The starting design is a 63-residue minibinder that lays two helices against a bacterial HU family DNA-binding protein.

Target sequence: MNKKELIDAIADKSDLTKAQAEKALASFIETVSVTLKKGDSVELVGFGKFEVKQRAARDGRNPQTGETIKIKASKVPAFKAGKGLKDTVNG

Starting design: GEEEEFDDDTKKDLRESIKELDEAIALIKKLIKKASGKTKNFLEIIAIFFEAFKAYLEAMLKS

Binder helix 1 runs along the target strand carrying V76, A78 and F79, then reaches the target helix bearing L85 and V89. Helix 2 sets a row of hydrophobic side chains against target residues including I10, F28, F47 and F50. All structures and effects described here are predictions from a structural model, plausible but untested by experiment.

With L27Y and L31D, the binder's predicted hold on the target loosens sharply. In the starting design, these helix 1 leucines together cover target L85, K86, T88 and V89. The mutant cannot be placed reliably, so its contacts are unknown. A charged aspartate probably suits this largely nonpolar patch poorly, though the bulkier tyrosine may share the blame.

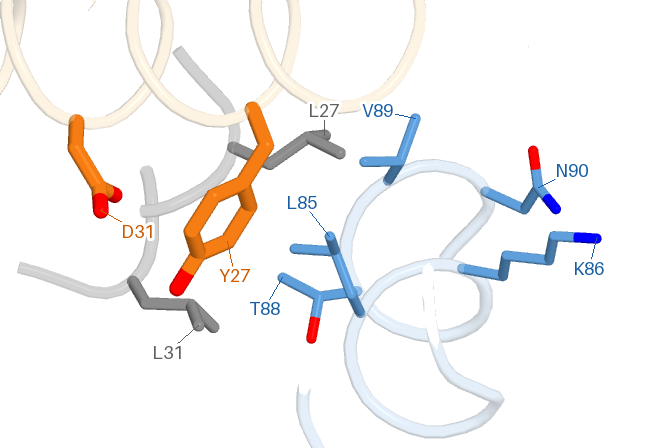
L27Y and L31D beside target L85, K86, T88 and V89, with old side chains in gray, new ones in orange and target residues in blue. Each close-up shows one of several predicted models, with close polar atoms joined by dashes; the text counts only contacts that most of the models share.

The complex with the binder bearing E44R and L57I is likely looser, as modelled, than with the parent sequence. Binder E44 forms a salt bridge with target K13, and binder L57 rests on target P77. The mutant has no dependable pose, but arginine would replace an attraction with like charges, and isoleucine could fit the proline differently.

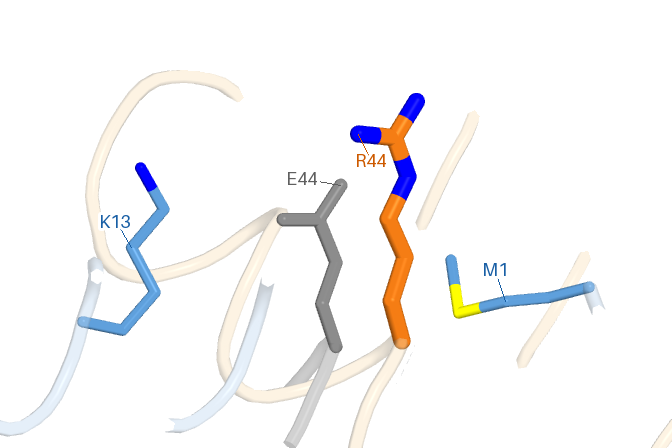
E44R with target M1 and K13.

The binder bearing N41S and L57E is predicted to underperform the parent sequence. Binder N41 normally lies against target K13, and L57 against target P77. Serine has less reach, and glutamate would bring a charge to a nonpolar ring. Either could matter, and the mutant's placement is too uncertain to tell.

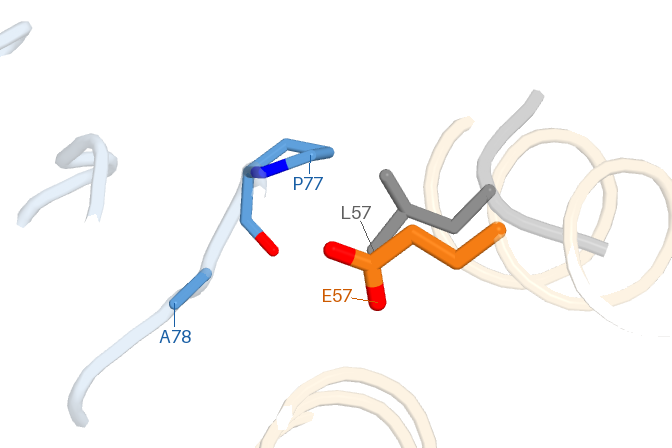
L57E with target P77 and A78.

After I28T and F49L, the binder is expected to hold on about as tightly as the parent sequence does. Binder T28 only grazes target F47 and L85, where isoleucine sits snugly. Binder L49 keeps target F28 but gives up I10 and L25. These positions appear to tolerate smaller side chains, but the mutations are not kept.

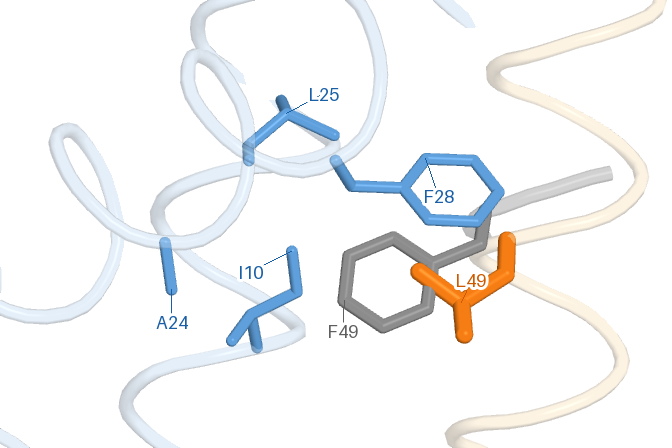
F49L with target I10, A24, L25 and F28.

The N41Q and Y56N mutant is a weaker predicted binder than the parent sequence. The original side chains meet target K13 and S33 respectively, and no clear arrangement emerges for their replacements. Losing the broad aromatic surface of binder Y56 is a plausible cost, although it cannot be separated from the lengthening at position 41.

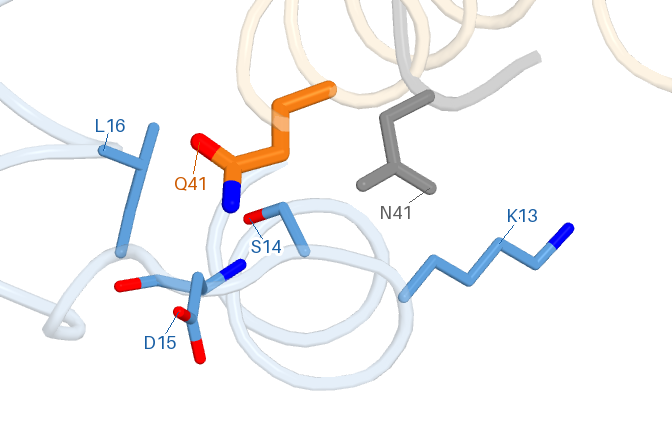
N41Q with target K13, S14, D15 and L16.

With A24I and K34V, the modelled hold on the target loosens. Binder A24 sits against target F79, while K34 only brushes target V89. The mutant's pose is unresolved, but a branched isoleucine may be too large for the space that alanine's methyl group fills beside the ring.

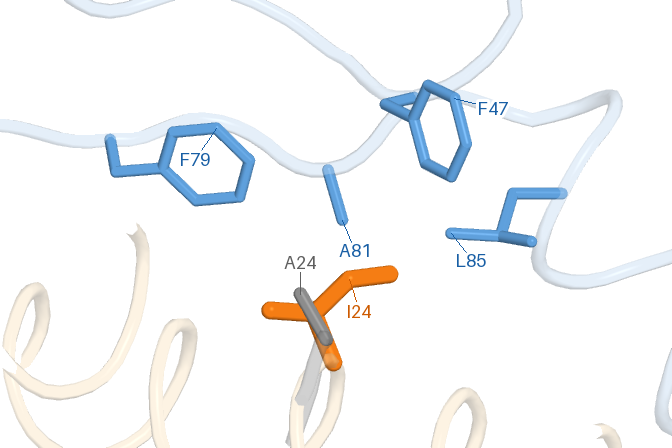
A24I with target F47, F79, A81 and L85.

The complex with the binder bearing E2F, F6Y and L43Y is predicted to be tighter than with the parent sequence. In the binder's N-terminal loop, E2 has no lasting partner, whereas F2 reaches target L36, K37 and P77. Position 6 makes no stable contact before or after, and Y43 lies on target F47 as leucine does. Binder A52 loses target I29. The new hydrophobic anchor at position 2 is the most visible explanation, though it is not tested alone. This mutant becomes the parent sequence.

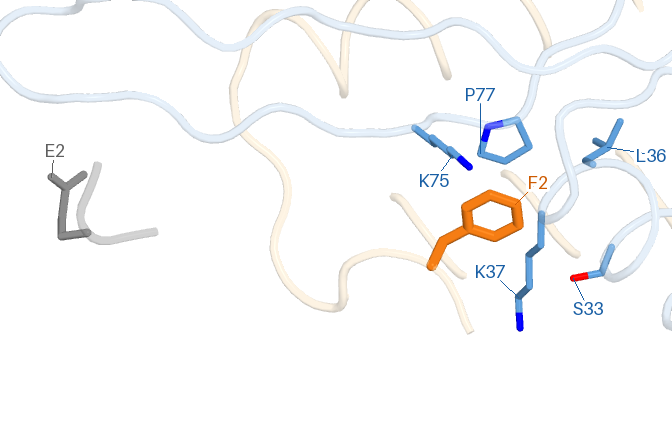
E2F with target L36, K37 and P77, the old binder overlaid on the new pose.

The binder bearing E3M, S17M and L21M underperforms the parent sequence in the prediction. Binder M17 and M21 both reach target F50, but the hydrogen bond from S17 to the backbone of target F79 disappears, as does the one from binder E20 to the backbone of target A81. Binder T10 and L14 leave target V76 while D13 moves onto it, and position 3 loses its faint contact. The added bulk seems a poor trade for hydrogen bonds to the strand.

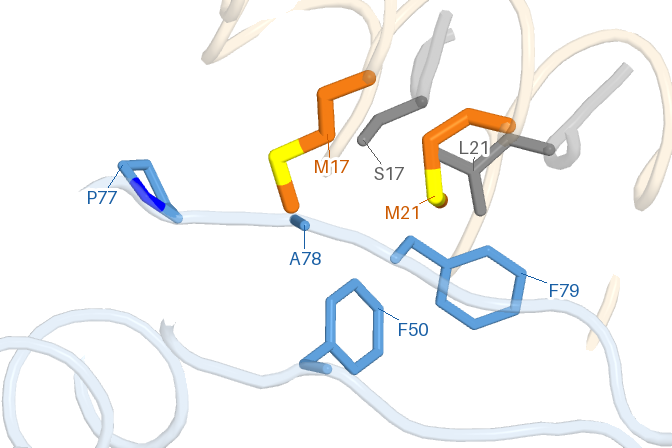
S17M and L21M with target F50, P77, A78 and F79.

After G1S and T10G, the binder is expected to hold on more tightly than the parent sequence does. Position 1 skims target K37 either way. Binder G10 gives up most of threonine's contact with target V76, but binder Y6 now settles on that valine and hydrogen bonds to the backbone of target K75. Binder F2 also gains target S33. Removing a side chain may make room for the loop to approach. Both mutations are carried forward.

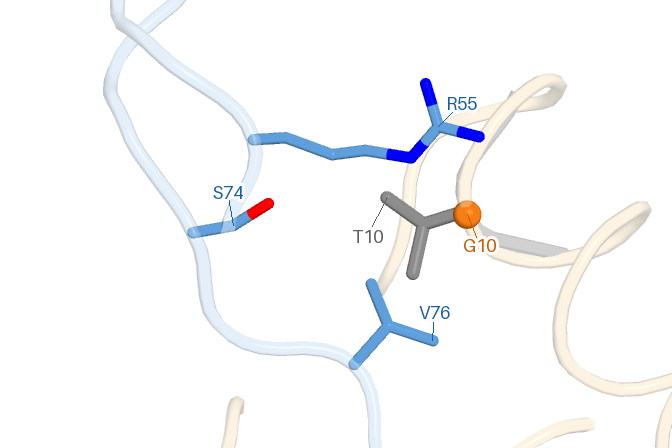
T10G with target R55, S74 and V76.

The G10V and E51R mutant is computed to be a weaker binder than the parent sequence. Binder V10 restores direct contact with target V76, while R51 remains peripheral, near target M1 and L6. Binder Y6 gains target I71 and Y56 gains target P77, yet F2 loses target S33, L36 and K37. This fits the idea that bulk at position 10 displaces the loop anchor.

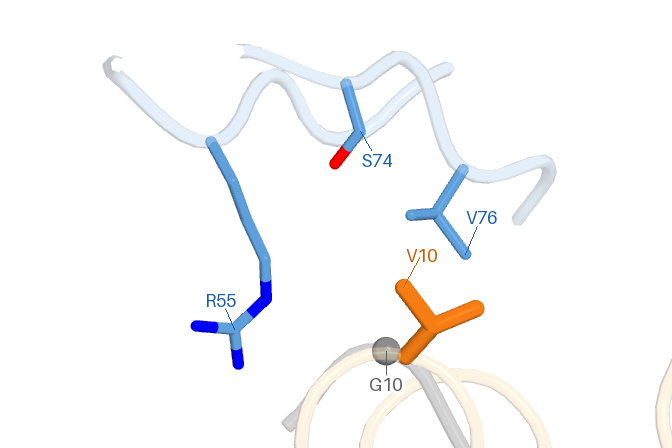
G10V with target R55, S74 and V76.

With F49Y, F50I and F53V, the binder's predicted hold loosens greatly. These helix 2 phenylalanines cover a broad hydrophobic surface that includes target F28, V32, L44, F47, F50 and F79. The mutant has no trustworthy pose. Replacing two rings with smaller branched groups probably leaves gaps, and the tyrosine would add a hydroxyl to nonpolar surroundings.

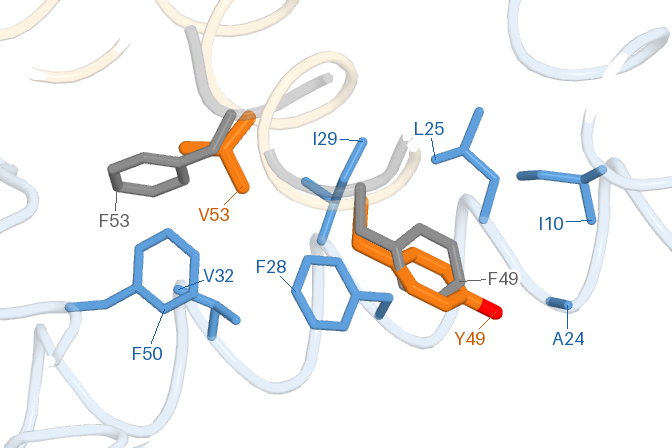
F49Y and F53V with target I10, L25, F28, I29, V32 and F50.

The complex with the binder bearing Y43L and I48M is expected to be looser than with the parent sequence. Binder position 43 still meets target F47, and position 48 still meets target L6, A9 and I10. The contacts do not explain the decline.

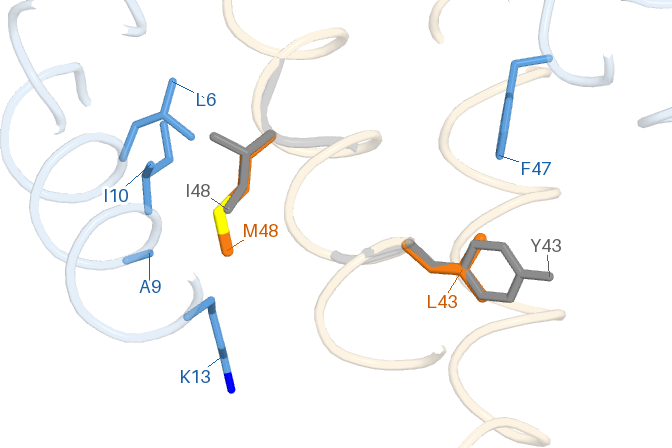
I48M and Y43L with target L6, A9, I10, K13 and F47.

The binder bearing S17K and Y56S is predicted to fall far short of the parent sequence. In the parent, binder S17 hydrogen bonds to the backbone of target F79, while Y56 lies on target I29 and hydrogen bonds to S33. Where the mutant sits is unclear. Lysine is probably too long for the close approach to the strand, and serine too short to stand in for tyrosine.

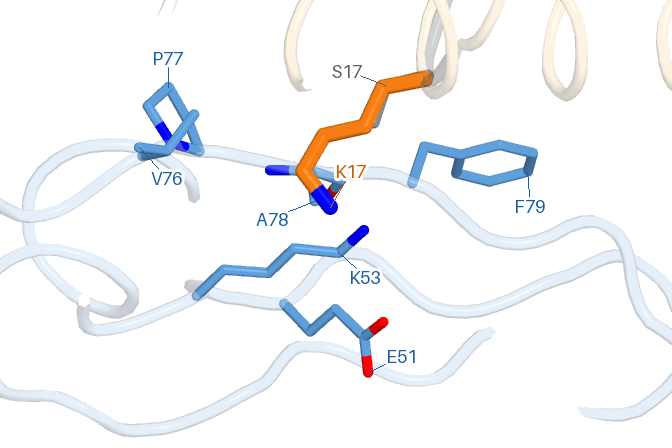
S17K with target K53, P77, A78 and F79, the mutant overlaid on the earlier design's pose.

After L21I and N41I, the modelled binder holds on much more loosely than the parent sequence does. Position 21 still touches target F79, and position 41 still just grazes target K13. Elsewhere, binder S17 switches its hydrogen bond from the backbone of target F79 to that of P77, D13 loses its salt bridge with target K53, and L14 leaves target P77. Helix 1 may have shifted along the strand, at a cost that new contacts with target T88 and K13 do not repay.

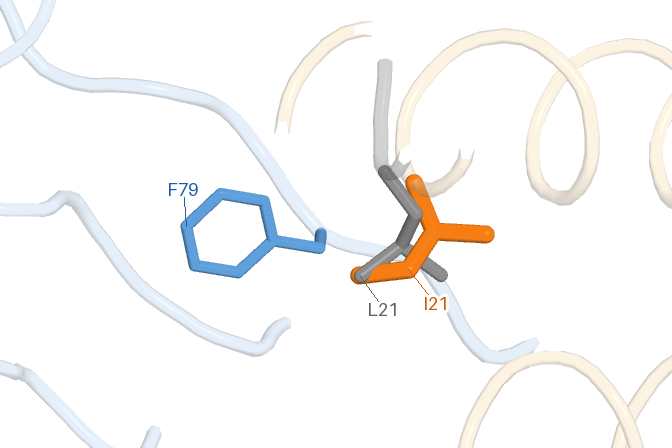
L21I with target F79.

The I48L and A55M mutant is a stronger predicted binder than the parent sequence. Binder L48 keeps target L6, A9 and I10 and adds K13. Binder M55 reaches target N2 and K3, where alanine makes no lasting contact. Wider coverage of the target's N-terminal region seems to outweigh the loss of a salt bridge from binder D9 to target R58 and of some packing on target L25 and I29. Either mutation could be responsible, and both join the parent sequence.

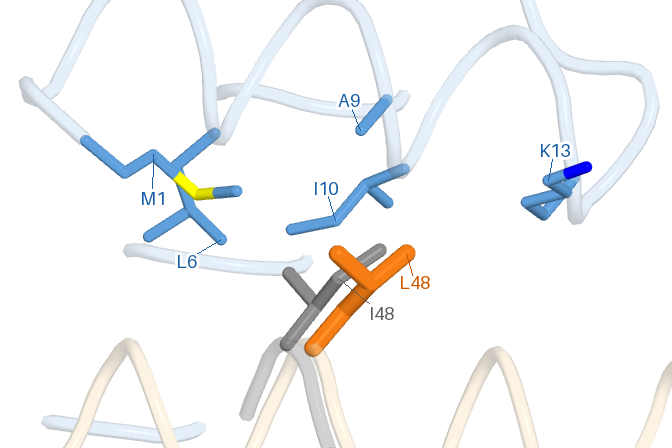
I48L with target L6, A9, I10 and K13.

With L14W and A24V, the computed hold on the target loosens markedly. The larger side chains keep the same partners, target V76 and P77 for W14 and target F79 for V24. Helix 1 picks up other contacts, including a salt bridge from E20 to target K53, but binder F2 comes away from target S33, L36 and K37. Extra bulk under the helix may reseat it and dislodge the loop.

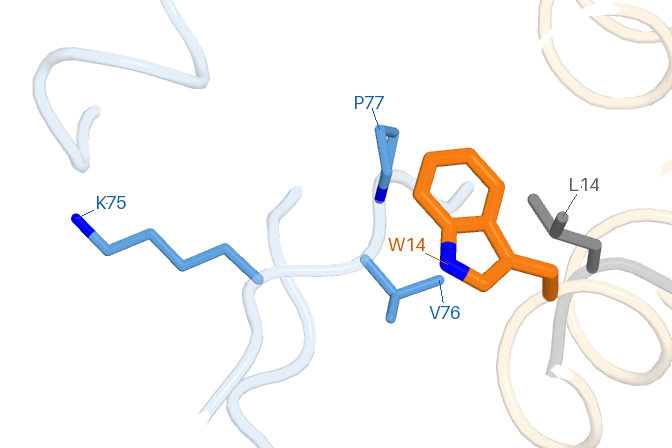
L14W with target K75, V76 and P77.

The complex with the binder bearing F2L and Y6D is predicted to be far looser than with the parent sequence. Binder L2 holds none of the target patch that F2 covers: S33, L36, K37, K75 and P77. Binder D6 only brushes target I71, losing tyrosine's contact with V76 and its hydrogen bond to the K75 backbone. The salt bridge from binder D13 to target K53 also goes. The aromatic pair appears to be an important anchor.

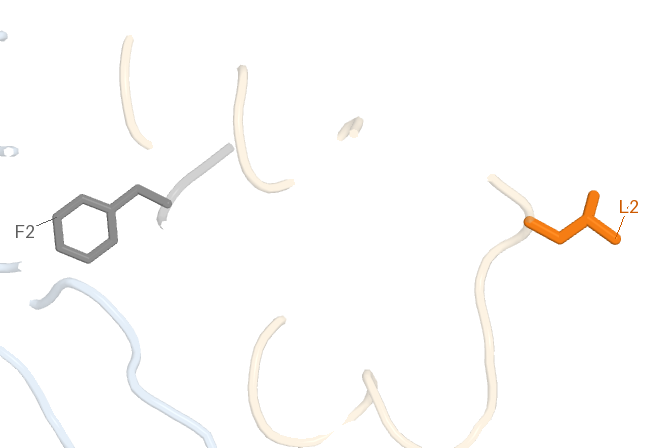
F2L, with the old binder overlaid on the new pose and no target residue near enough to draw.

The binder bearing L21Y and K30M is computed to underperform the parent sequence by a wide margin. Binder M30 rests on target V89 as lysine does, and Y21 spreads from target F79 onto F50 and A78. However, binder D13 loses target K53, L14 loses target P77, and S17 gains a hydrogen bond to the P77 backbone. The resemblance to the mutant containing L21I suggests that replacing this leucine disturbs the seating of helix 1.

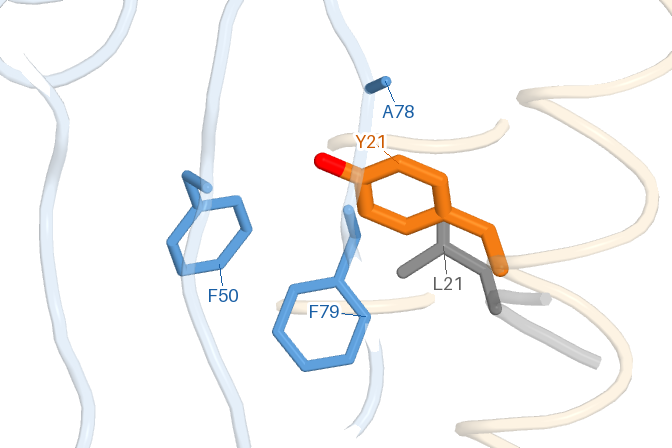
L21Y with target F50, A78 and F79.

The best design overall carries G1S, E2F, F6Y, T10G, L43Y, I48L and A55M. It is predicted to bind far better than the starting design, and its interface is modelled with confidence.

Final design: SFEEEYDDDGKKDLRESIKELDEAIALIKKLIKKASGKTKNFYEIIALFFEAFKMYLEAMLKS

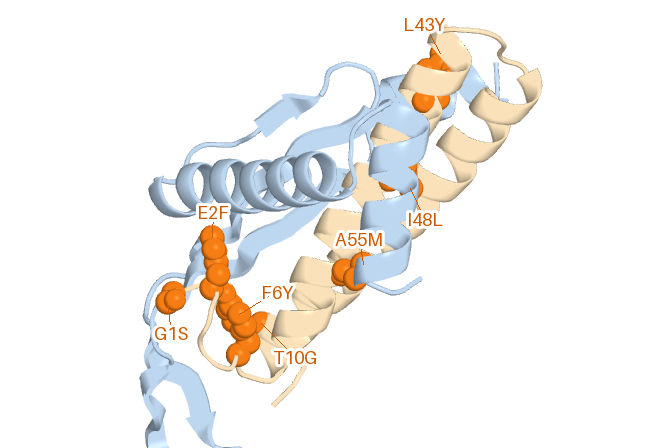
The whole final complex, with the target in pale blue, the binder in pale orange and side chains that differ from the start as orange spheres.

Against this target, the predictions favor a hydrophobic helix 2 with an aromatic center, although each preference is inferred from mutations made in combination. Binder F50 and F53 cover the target's nonpolar core, with F42, Y43 and I46 around target F47 and with Y56 and L57 alongside. Position 49 appears to accept leucine. Binder L48 and M55 together extend the interface over the target's N-terminal region.

On helix 1, the predictions favor a close fit to the target strand: glycine at 10, leucines at 14 and 21, alanine at 24, and serine at 17 to hydrogen bond to the backbone of target F79. Binder L27 and L31 suit the patch around target V89. Acidic binder residues such as D13, E20 and E44 pair with the target's lysines and arginine, and aromatic residues at 2 and 6 fasten the loop near target L36 and V76.

The changes to avoid, by these predictions, are stripping out the central or loop aromatics, putting charge on hydrophobic contacts, and enlarging or reshaping the side chains that face the strand, even when they would touch more of the target.